Student: The target is the translationally-controlled tumor protein homolog from Theileria parva.

Target sequence: MKVYKDLYSNDEVCSDAYDHHDPFDNADLSSVAFEVKTSKVPKGEEDYGIGYNDEEGADQMNVDPNVEMVVDVVDKFGLQSLSLTKKDYSSYIRKYIQRLVATLQEKNPERVEPFKTTVSDFVKHVLANFEDFEFYVGESLDYEAGLVYAYYKGEEVSPRLVFLKDGLVEERY

Starting minibinder: SSDMGELILERFSPEAITEILDELDNPEVELAIGMKLIDYMMAAEAVRKAKGGKEKAEREKELEERKEELVEAMGGSEELREAARRRAAQ

Folding the sequences together gives this model.
């Protein structure tokens, strides 16, 4: 099992328990990002073994009416909601990219040019669709580290989460 | 417009240019110029780290190329030129 940690905060933000998809159904962006599909689950409940029949009828669910529903990845990794204006995001993301490029130049210089090209396209997509996005940070609330990008695909009731790969470190358990 | 880009780079540090970019209300322009500023800053760092001889000459050539690209992008942006003029008048 692999856990993905933010490169700068060391917060755990995702794992390989969630299948990776092309971000925004755009294979051209896959070199810098991956997308995961989330599910709404009762808070603190493992979403295992029951879920795929839930939409047929209420009698299959003994859900306490006071139970809070949460996004599984958000709850599992303690991701914290962050409200950003477009101007806040624009300023943040330029600084973040600069920081990542400096890190890549030291650790993997061959990665720098491909990263800059594709991440620019990723950011253009986010800016063009900014009102469709919600953002999270890791559990430690490091606002200078990587963001988690959330959006709703089609009619889905739980968001897709998108992560910038170059801001993550894989840890094997 | 290249002359104005050169003037901005002469008058303002990279940090100040970053602050001027934050004043714009045009995220796409901010990103485009911001990426070229990053390229310029990296090239400048590569010159500082070069040991001399051919390596330093190669890094200085790269720096000049990245400078020309940044200068052109800044000089071609009316929004940036206006923001820079406002900041210079303070």
């Amino acid at each position: 099992m692999k856990v993905y940690k933010d490169l700068y905060s060391n917060d755990e933000v995702c794992s390989d328990a969630y299948d990776h998809h092309d971000p925004f159904d755009n294979a051209d962006l896959s070199s810098v990002a991956f997308e995961v599909k989330t599910s709404k689950v009762p808070k603190g409940e493992e979403d295992y073994g029951i879920g795929y029949n839930d939409e047929e009828g209420a009698d299959q669910m003994n859900v306490d009416p006071n139970v809070e529903m949460v996004v599984d990845v958000v709850d599992k990794f303690g991701l914290q909601s962050l409200s950003l204006t477009k101007k806040d995001y624009s300023s943040y993301i330029r600084k973040y990219i600069q920081r990542l490029v400096a890190t890549l130049q030291e650790k993997n210089p061959e990665r720098v040019e491909p990263f800059k090209t594709t991440v620019s396209d990723f950011v253009k997509h986010v800016l063009a669709n900014f009102e469709d996005f919600e953002f999270y940070v890791g559990e430690s609330l490091d606002y200078e580290a990587g963001l988690v990008y959330a959006y709703y695909k089609g009619e889905e009731v739980s968001p897709r989460l998108v992560f910038l790969k170059d801001g993550l470190v894989e840890e094997r358990y | 417009s290249s002359d104005m880009g050169e003037l901005i780079l002469e008058r303002f540090s990279p940090e100040a240019i970053t602050e001027i970019l934050d004043e714009l209300d045009n995220p796409e322009v901010e990103l485009a110029i911001g990426m070229k500023l990053i390229d310029y800053m990296m090239a400048a760092e590569a010159v500082r780290k070069a040991k001399g001889g051919k390596e330093k000459a190669e890094r200085e050539k790269e720096l000049e190329e990245r400078k020309e690209e940044l200068v052109e992008a800044m000089g071609g942006s009316e929004e940036l030129r206006e923001a820079a003029r406002r900041r210079a008048a303070q």

Tutor: Every structure and binding effect we discuss is computed, not measured.

Student: Binder Gly34, in helix 3, only grazes target Arg94. If I order the Gly34 to Glu candidate, should I expect better or worse binding?

Tutor: Better; predicted binding improves, and this becomes the baseline. Glu34 lies against target Arg94, forms a salt bridge with it and hydrogen-bonds to target Gln98. Binder Thr18 also gains a backbone hydrogen bond with that arginine. The acid probably fills a polar gap that glycine leaves empty.

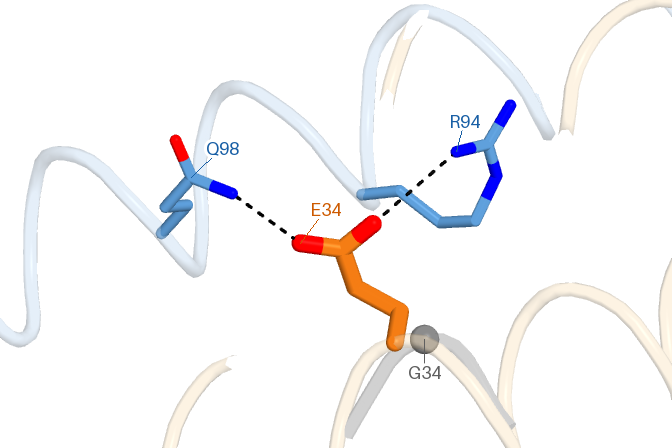
Gly34 to Glu beside target Arg94 and Gln98, with the old residue gray, the new one orange and target residues blue. Each close-up shows one of several predicted models, with close polar atoms joined by dashes; a bond that most other predictions lack is treated as absent in the text.

Student: Binder Leu31, in helix 3, rests on target Val123. Would Leu31 to Phe count as affinity maturation?

Tutor: No, predicted affinity stays flat, so the baseline stands. Phe31 touches target Ser120 as well as Val123, but binder Pro27 and Met35 lose hydrophobic contacts. The gains and losses may cancel.

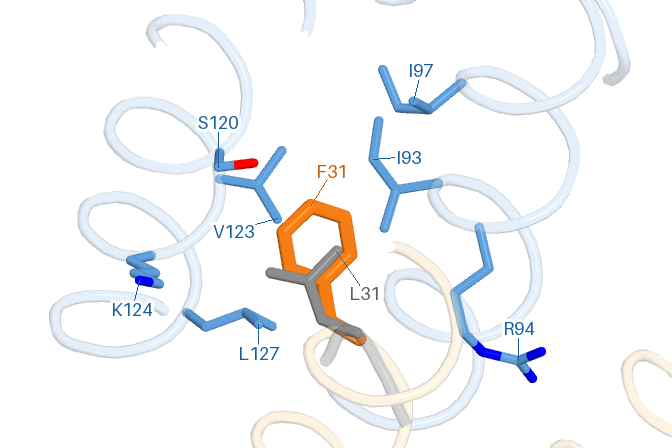
Leu31 to Phe among target Ile93, Ile97, Ser120, Val123 and Leu127.

Student: Binder Leu24, in a loop, has no steady contact, while Glu45 in helix 3 sits near target Glu106. Would dropping Leu24 to Val with Glu45 to Tyr from my panel mean missing a better binder?

Tutor: Yes, keep it; it is predicted to bind slightly better, and both substitutions carry forward. Tyr45 leans on target Gln105, while Val24 makes no lasting contact. Relief of repulsion between the glutamates is a plausible reason, though neither substitution is tested alone.

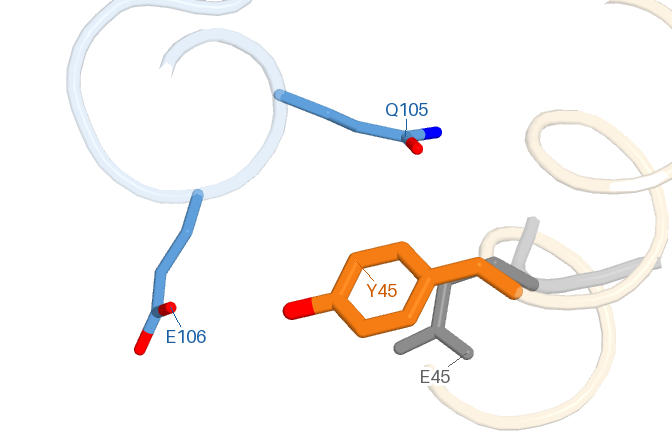
Glu45 to Tyr with target Gln105 and Glu106.

Student: Binder Met41, in helix 3, packs against target Gln98. Does Met41 to Gln bind better or worse than the baseline?

Tutor: Worse; modelled binding drops, so Met41 stays. Gln41 hydrogen-bonds to target Gln98, but binder Glu34 loses its own bond to that residue, and binder Ile38 loses contact with target Ile97. The new amide may compete for an already satisfied partner while giving up useful packing.

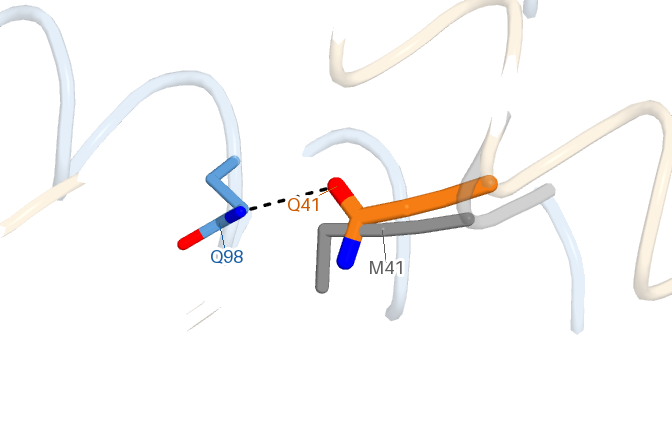
Met41 to Gln next to target Gln98.

Student: Binder Asp22, in helix 2, forms salt bridges with target Arg94 and Lys95 and hydrogen bonds with Lys87 and Ser91. Binder Met35, in helix 3, touches target Ile97 and Ser120. Would Asp22 to Tyr with Met35 to His mature affinity?

Tutor: No, it sharply erodes predicted affinity, and the baseline holds. No reliable bound arrangement emerges, so the new contacts are unknown. Removing an acid from a basic patch and making a hydrophobic contact more polar could both hurt.

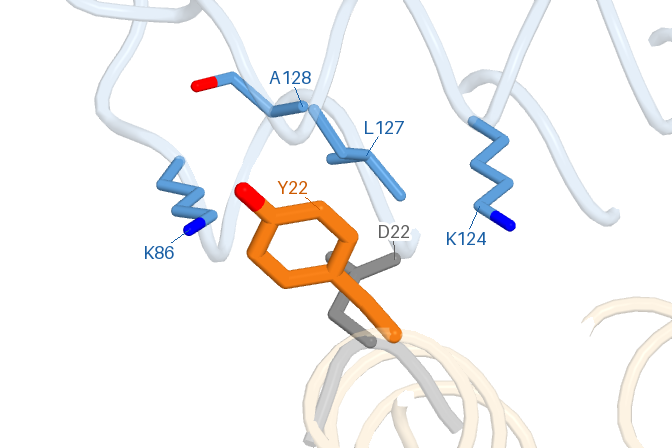
Asp22 to Tyr, with the old binder laid onto the new pose and target Lys86, Lys124, Leu127 and Ala128 drawn.

Student: Binder Pro27, in helix 3, touches target Ser90 and Leu127, and Glu34 holds target Arg94 and Gln98. Would I miss a better binder by skipping Pro27 to Trp with Glu34 to Trp?

Tutor: No, drop it; computed binding declines steeply. Trp27 reaches target Lys86, Lys124, Leu127 and Ala128, and Trp34 covers target Arg94, Ile97 and Gln98. However, the polar bonds of binder Glu34 and Thr18 disappear, and the added bulk apparently cannot replace them.

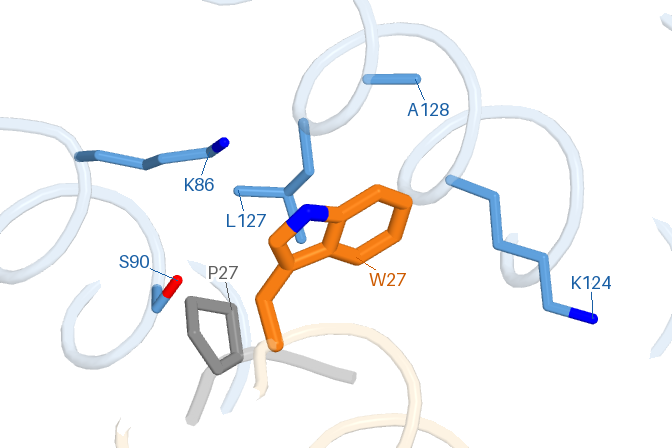
Pro27 to Trp among target Lys86, Ser90, Lys124, Leu127 and Ala128.

Student: Binder Glu19, in helix 2, forms a salt bridge with target Lys95, and Leu37 in helix 3 brushes target Gln98. I might order Glu19 to Asp with Leu37 to Ser. Is it better or worse?

Tutor: Neither, it is predicted to be about the same, and the baseline is unchanged. Asp19 hardly reaches target Lys95, and Ser37 has no stable partner. Both positions seem peripheral.

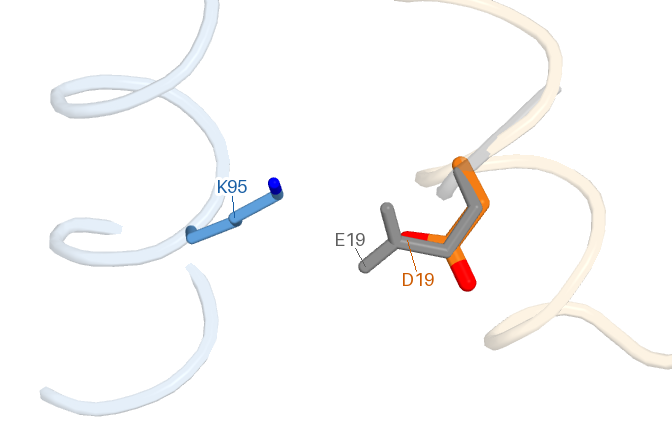
Glu19 to Asp near target Lys95.

Student: In helix 3, binder Ile38 sits against target Ile97, Gln98, Val101 and Lys116, and binder Met42 against target Val101, Gln105 and Val112. Is Ile38 to Phe with Met42 to Gln affinity-maturing?

Tutor: No, expected affinity falls a long way, and neither is kept. The binder cannot be placed with confidence. The ring may crowd a snug site, or the amide may suit the target's valines poorly; this pair cannot separate those explanations.

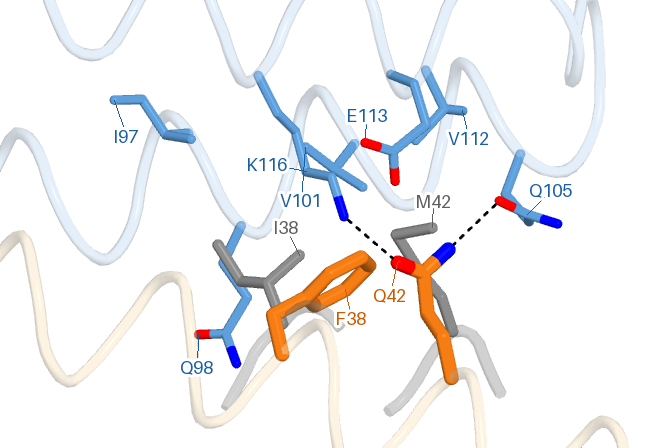
Ile38 to Phe and Met42 to Gln, with target Ile97, Gln98, Val101, Gln105, Val112 and Lys116.

Student: I'm tempted to drop Glu34 to Met with Met42 to Leu, which alters the binder's partners for target Arg94 and those valines. Would I lose a better binder?

Tutor: No, leave it out; predicted binding declines. Met34 touches target Arg94 and Gln98 without polar bonds, and binder Thr18 again loses its hydrogen bonds. Leu42 meets target Val101, Gln105 and Lys116, but not Val112. Losing the acid is a likely cost, though the leucine may contribute.

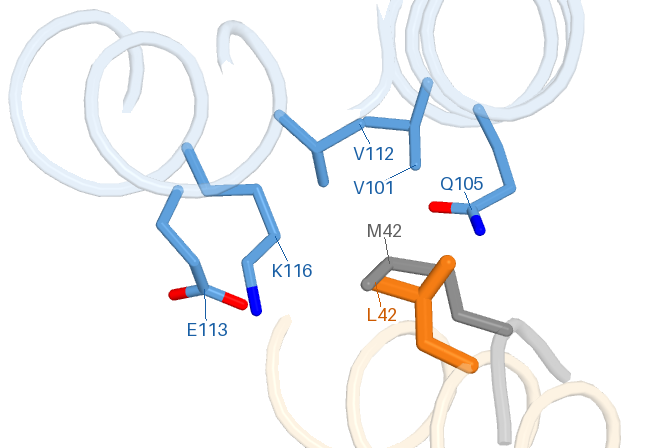
Met42 to Leu among target Val101, Gln105, Val112 and Lys116.

Student: Binder Glu34 and Met41 both contact target Gln98. Would Glu34 to Met with Met41 to Ser bind better or worse?

Tutor: Far worse in the prediction, so the baseline stays. Met34 retains only packing against target Arg94, Ser41 makes no steady contact, and binder Thr18 loses its hold. Target Gln98 is stripped of several partners, which probably helps explain the large drop.

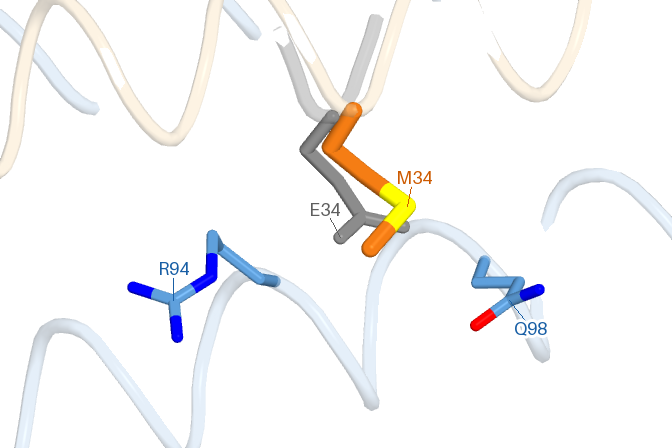
Glu34 to Met beside target Arg94 and Gln98.

Student: Binder Asp39, in helix 3, pairs with target Lys116 but lies near the like-charged Glu113. Binder Pro27 still rests on target Ser90 and Leu127. Would Pro27 to Ser with Asp39 to Tyr mature affinity?

Tutor: No, computed affinity erodes badly, and the candidate is set aside. There is no trustworthy pose to inspect. Losing proline's rigidity and packing, the salt bridge, or both might be responsible.

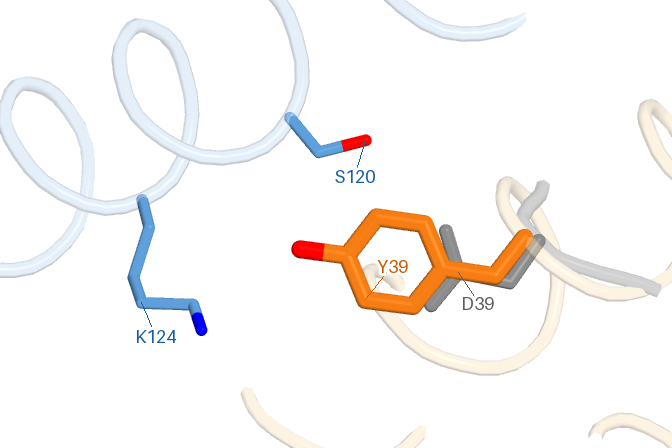
Asp39 to Tyr, with the old binder overlaid on the new pose and target Ser120 and Lys124 drawn.

Student: Binder Leu31 touches target Val123, and Met42 spans target Val101, Gln105 and Val112. Would omitting Leu31 to Phe with Met42 to Val cost me a better binder?

Tutor: Yes, keep it; modelled binding is slightly better, making this the baseline. Phe31 nestles against target Ile97, Ser120, Val123 and Leu127, while Val42 retains target Gln105 and Val112. Since Phe31 alone is neutral on an earlier baseline, the smaller valine may help the ring settle, but that is an inference.

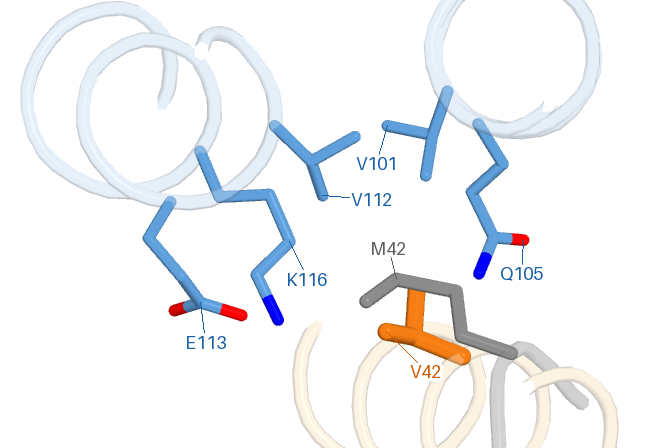
Met42 to Val with target Val101, Gln105 and Val112.

Student: Binder Asp25, in the loop, skims target Lys87, and Glu65 in helix 4 has no regular contact. Should I expect better or worse from ordering Asp25 to Glu with Glu65 to Lys?

Tutor: Slightly better; predicted binding edges up, and both join the baseline. Glu25 still only skims target Lys87, and Lys65 has no steady partner. Contacts shift around target Ser90, but they don't clearly explain the gain.

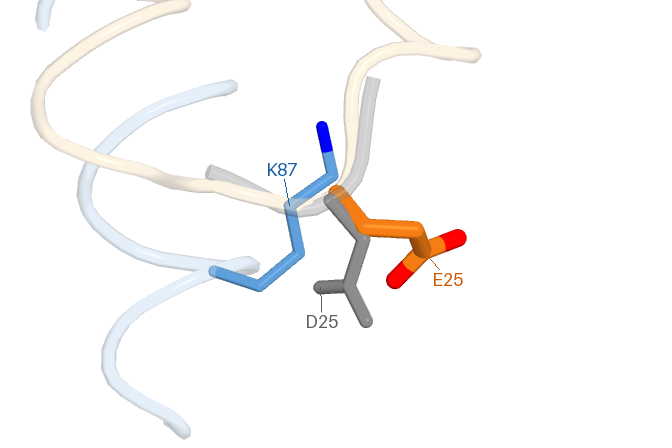
Asp25 to Glu near target Lys87.

Student: Binder Glu34 still bonds to target Arg94 and Gln98, while binder Arg85, in helix 5, makes no stable contact. Does Glu34 to Phe with Arg85 to Glu mature affinity?

Tutor: No, it erodes predicted affinity, so neither is adopted. Phe34 lies on target Arg94 and Ile97, but the glutamate's bonds vanish along with binder Thr18's contacts. That echoes the other replacements of Glu34, although each comes with a second substitution.

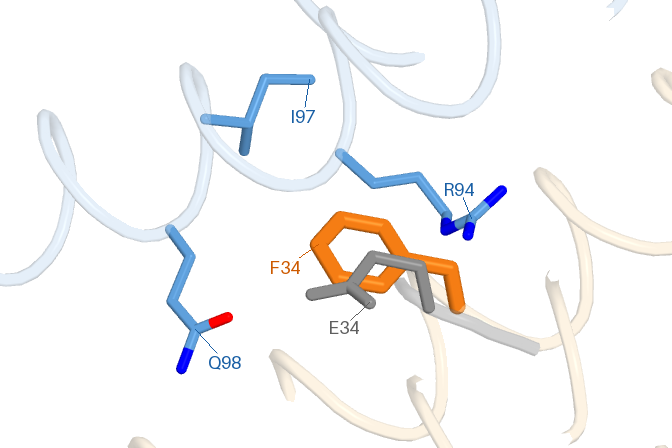
Glu34 to Phe beside target Arg94, Ile97 and Gln98.

Student: In helix 2, binder Thr18 hydrogen-bonds with target Arg94 and Gln98 and touches Lys95, while binder Leu21 rests on that arginine. Would cutting Thr18 to Asp with Leu21 to Phe mean missing an improvement?

Tutor: No, drop it; expected binding slips slightly. Asp18 forms salt bridges with target Arg94 and Lys95 but loses the Gln98 bond. Phe21 stays on target Arg94 and adds a backbone hydrogen bond with Lys87. Extra charge may add little where binder Asp22 already pairs with the same residues.

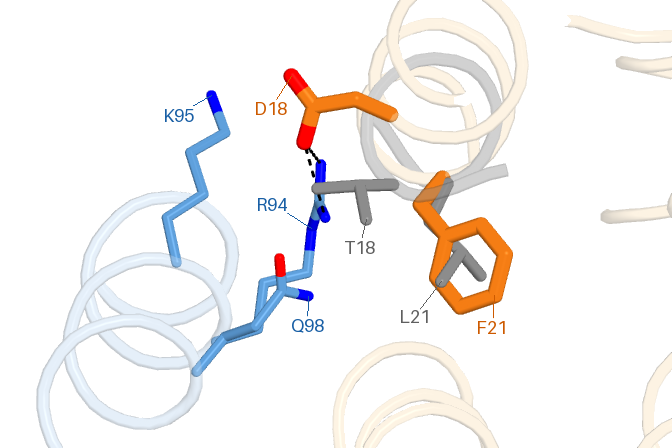
Thr18 to Asp and Leu21 to Phe, with target Arg94, Lys95 and Gln98.

Student: Which candidate ranks highest overall?

Tutor: The one carrying Leu24 to Val, Asp25 to Glu, Leu31 to Phe, Gly34 to Glu, Met42 to Val, Glu45 to Tyr and Glu65 to Lys. It is predicted to bind far better than the start, with a confidently modelled interface.

Its sequence: SSDMGELILERFSPEAITEILDEVENPEVEFAIEMKLIDYMVAAYAVRKAKGGKEKAEREKELEKRKEELVEAMGGSEELREAARRRAAQ

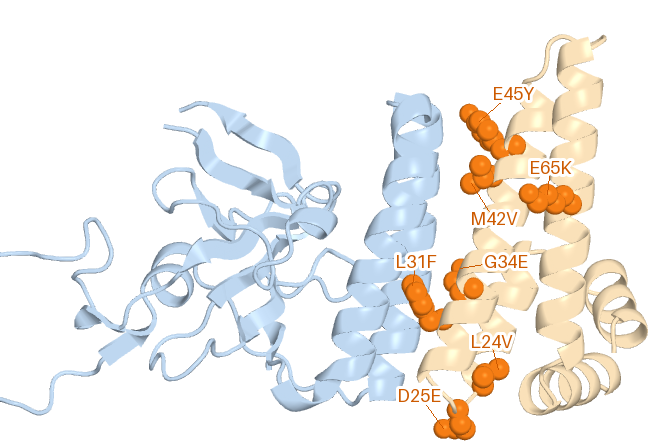
The whole final complex, target pale blue and binder pale orange, with side chains that differ from the start as orange spheres.

Student: So what does this target want from a binder?

Tutor: The predictions favor acids facing its basic helix: binder Asp22, Glu28, Glu30 and Glu34 together engage target Lys86, Lys87, Arg94 and Lys95, while binder Asp39 pairs with target Lys116 on another helix. Glu34 has the clearest support, and it shares target Gln98 with binder Thr18 and Met41.

They also favor fitted hydrophobic side chains on the binder: Phe31 against target Ile93, Ile97, Val123 and Leu127, Ile38 against target Ile97 and Val101, and Val42 against target Val112. Neutral Tyr45 appears preferable to an acid near target Glu106.

They argue against hydrophobic replacements for binder Glu34 and polar ones for Met41. The paired substitutions that remove Asp22 and Met35, Ile38 and Met42, or Pro27 and Asp39 are also best avoided, though the blame within each pair remains unresolved.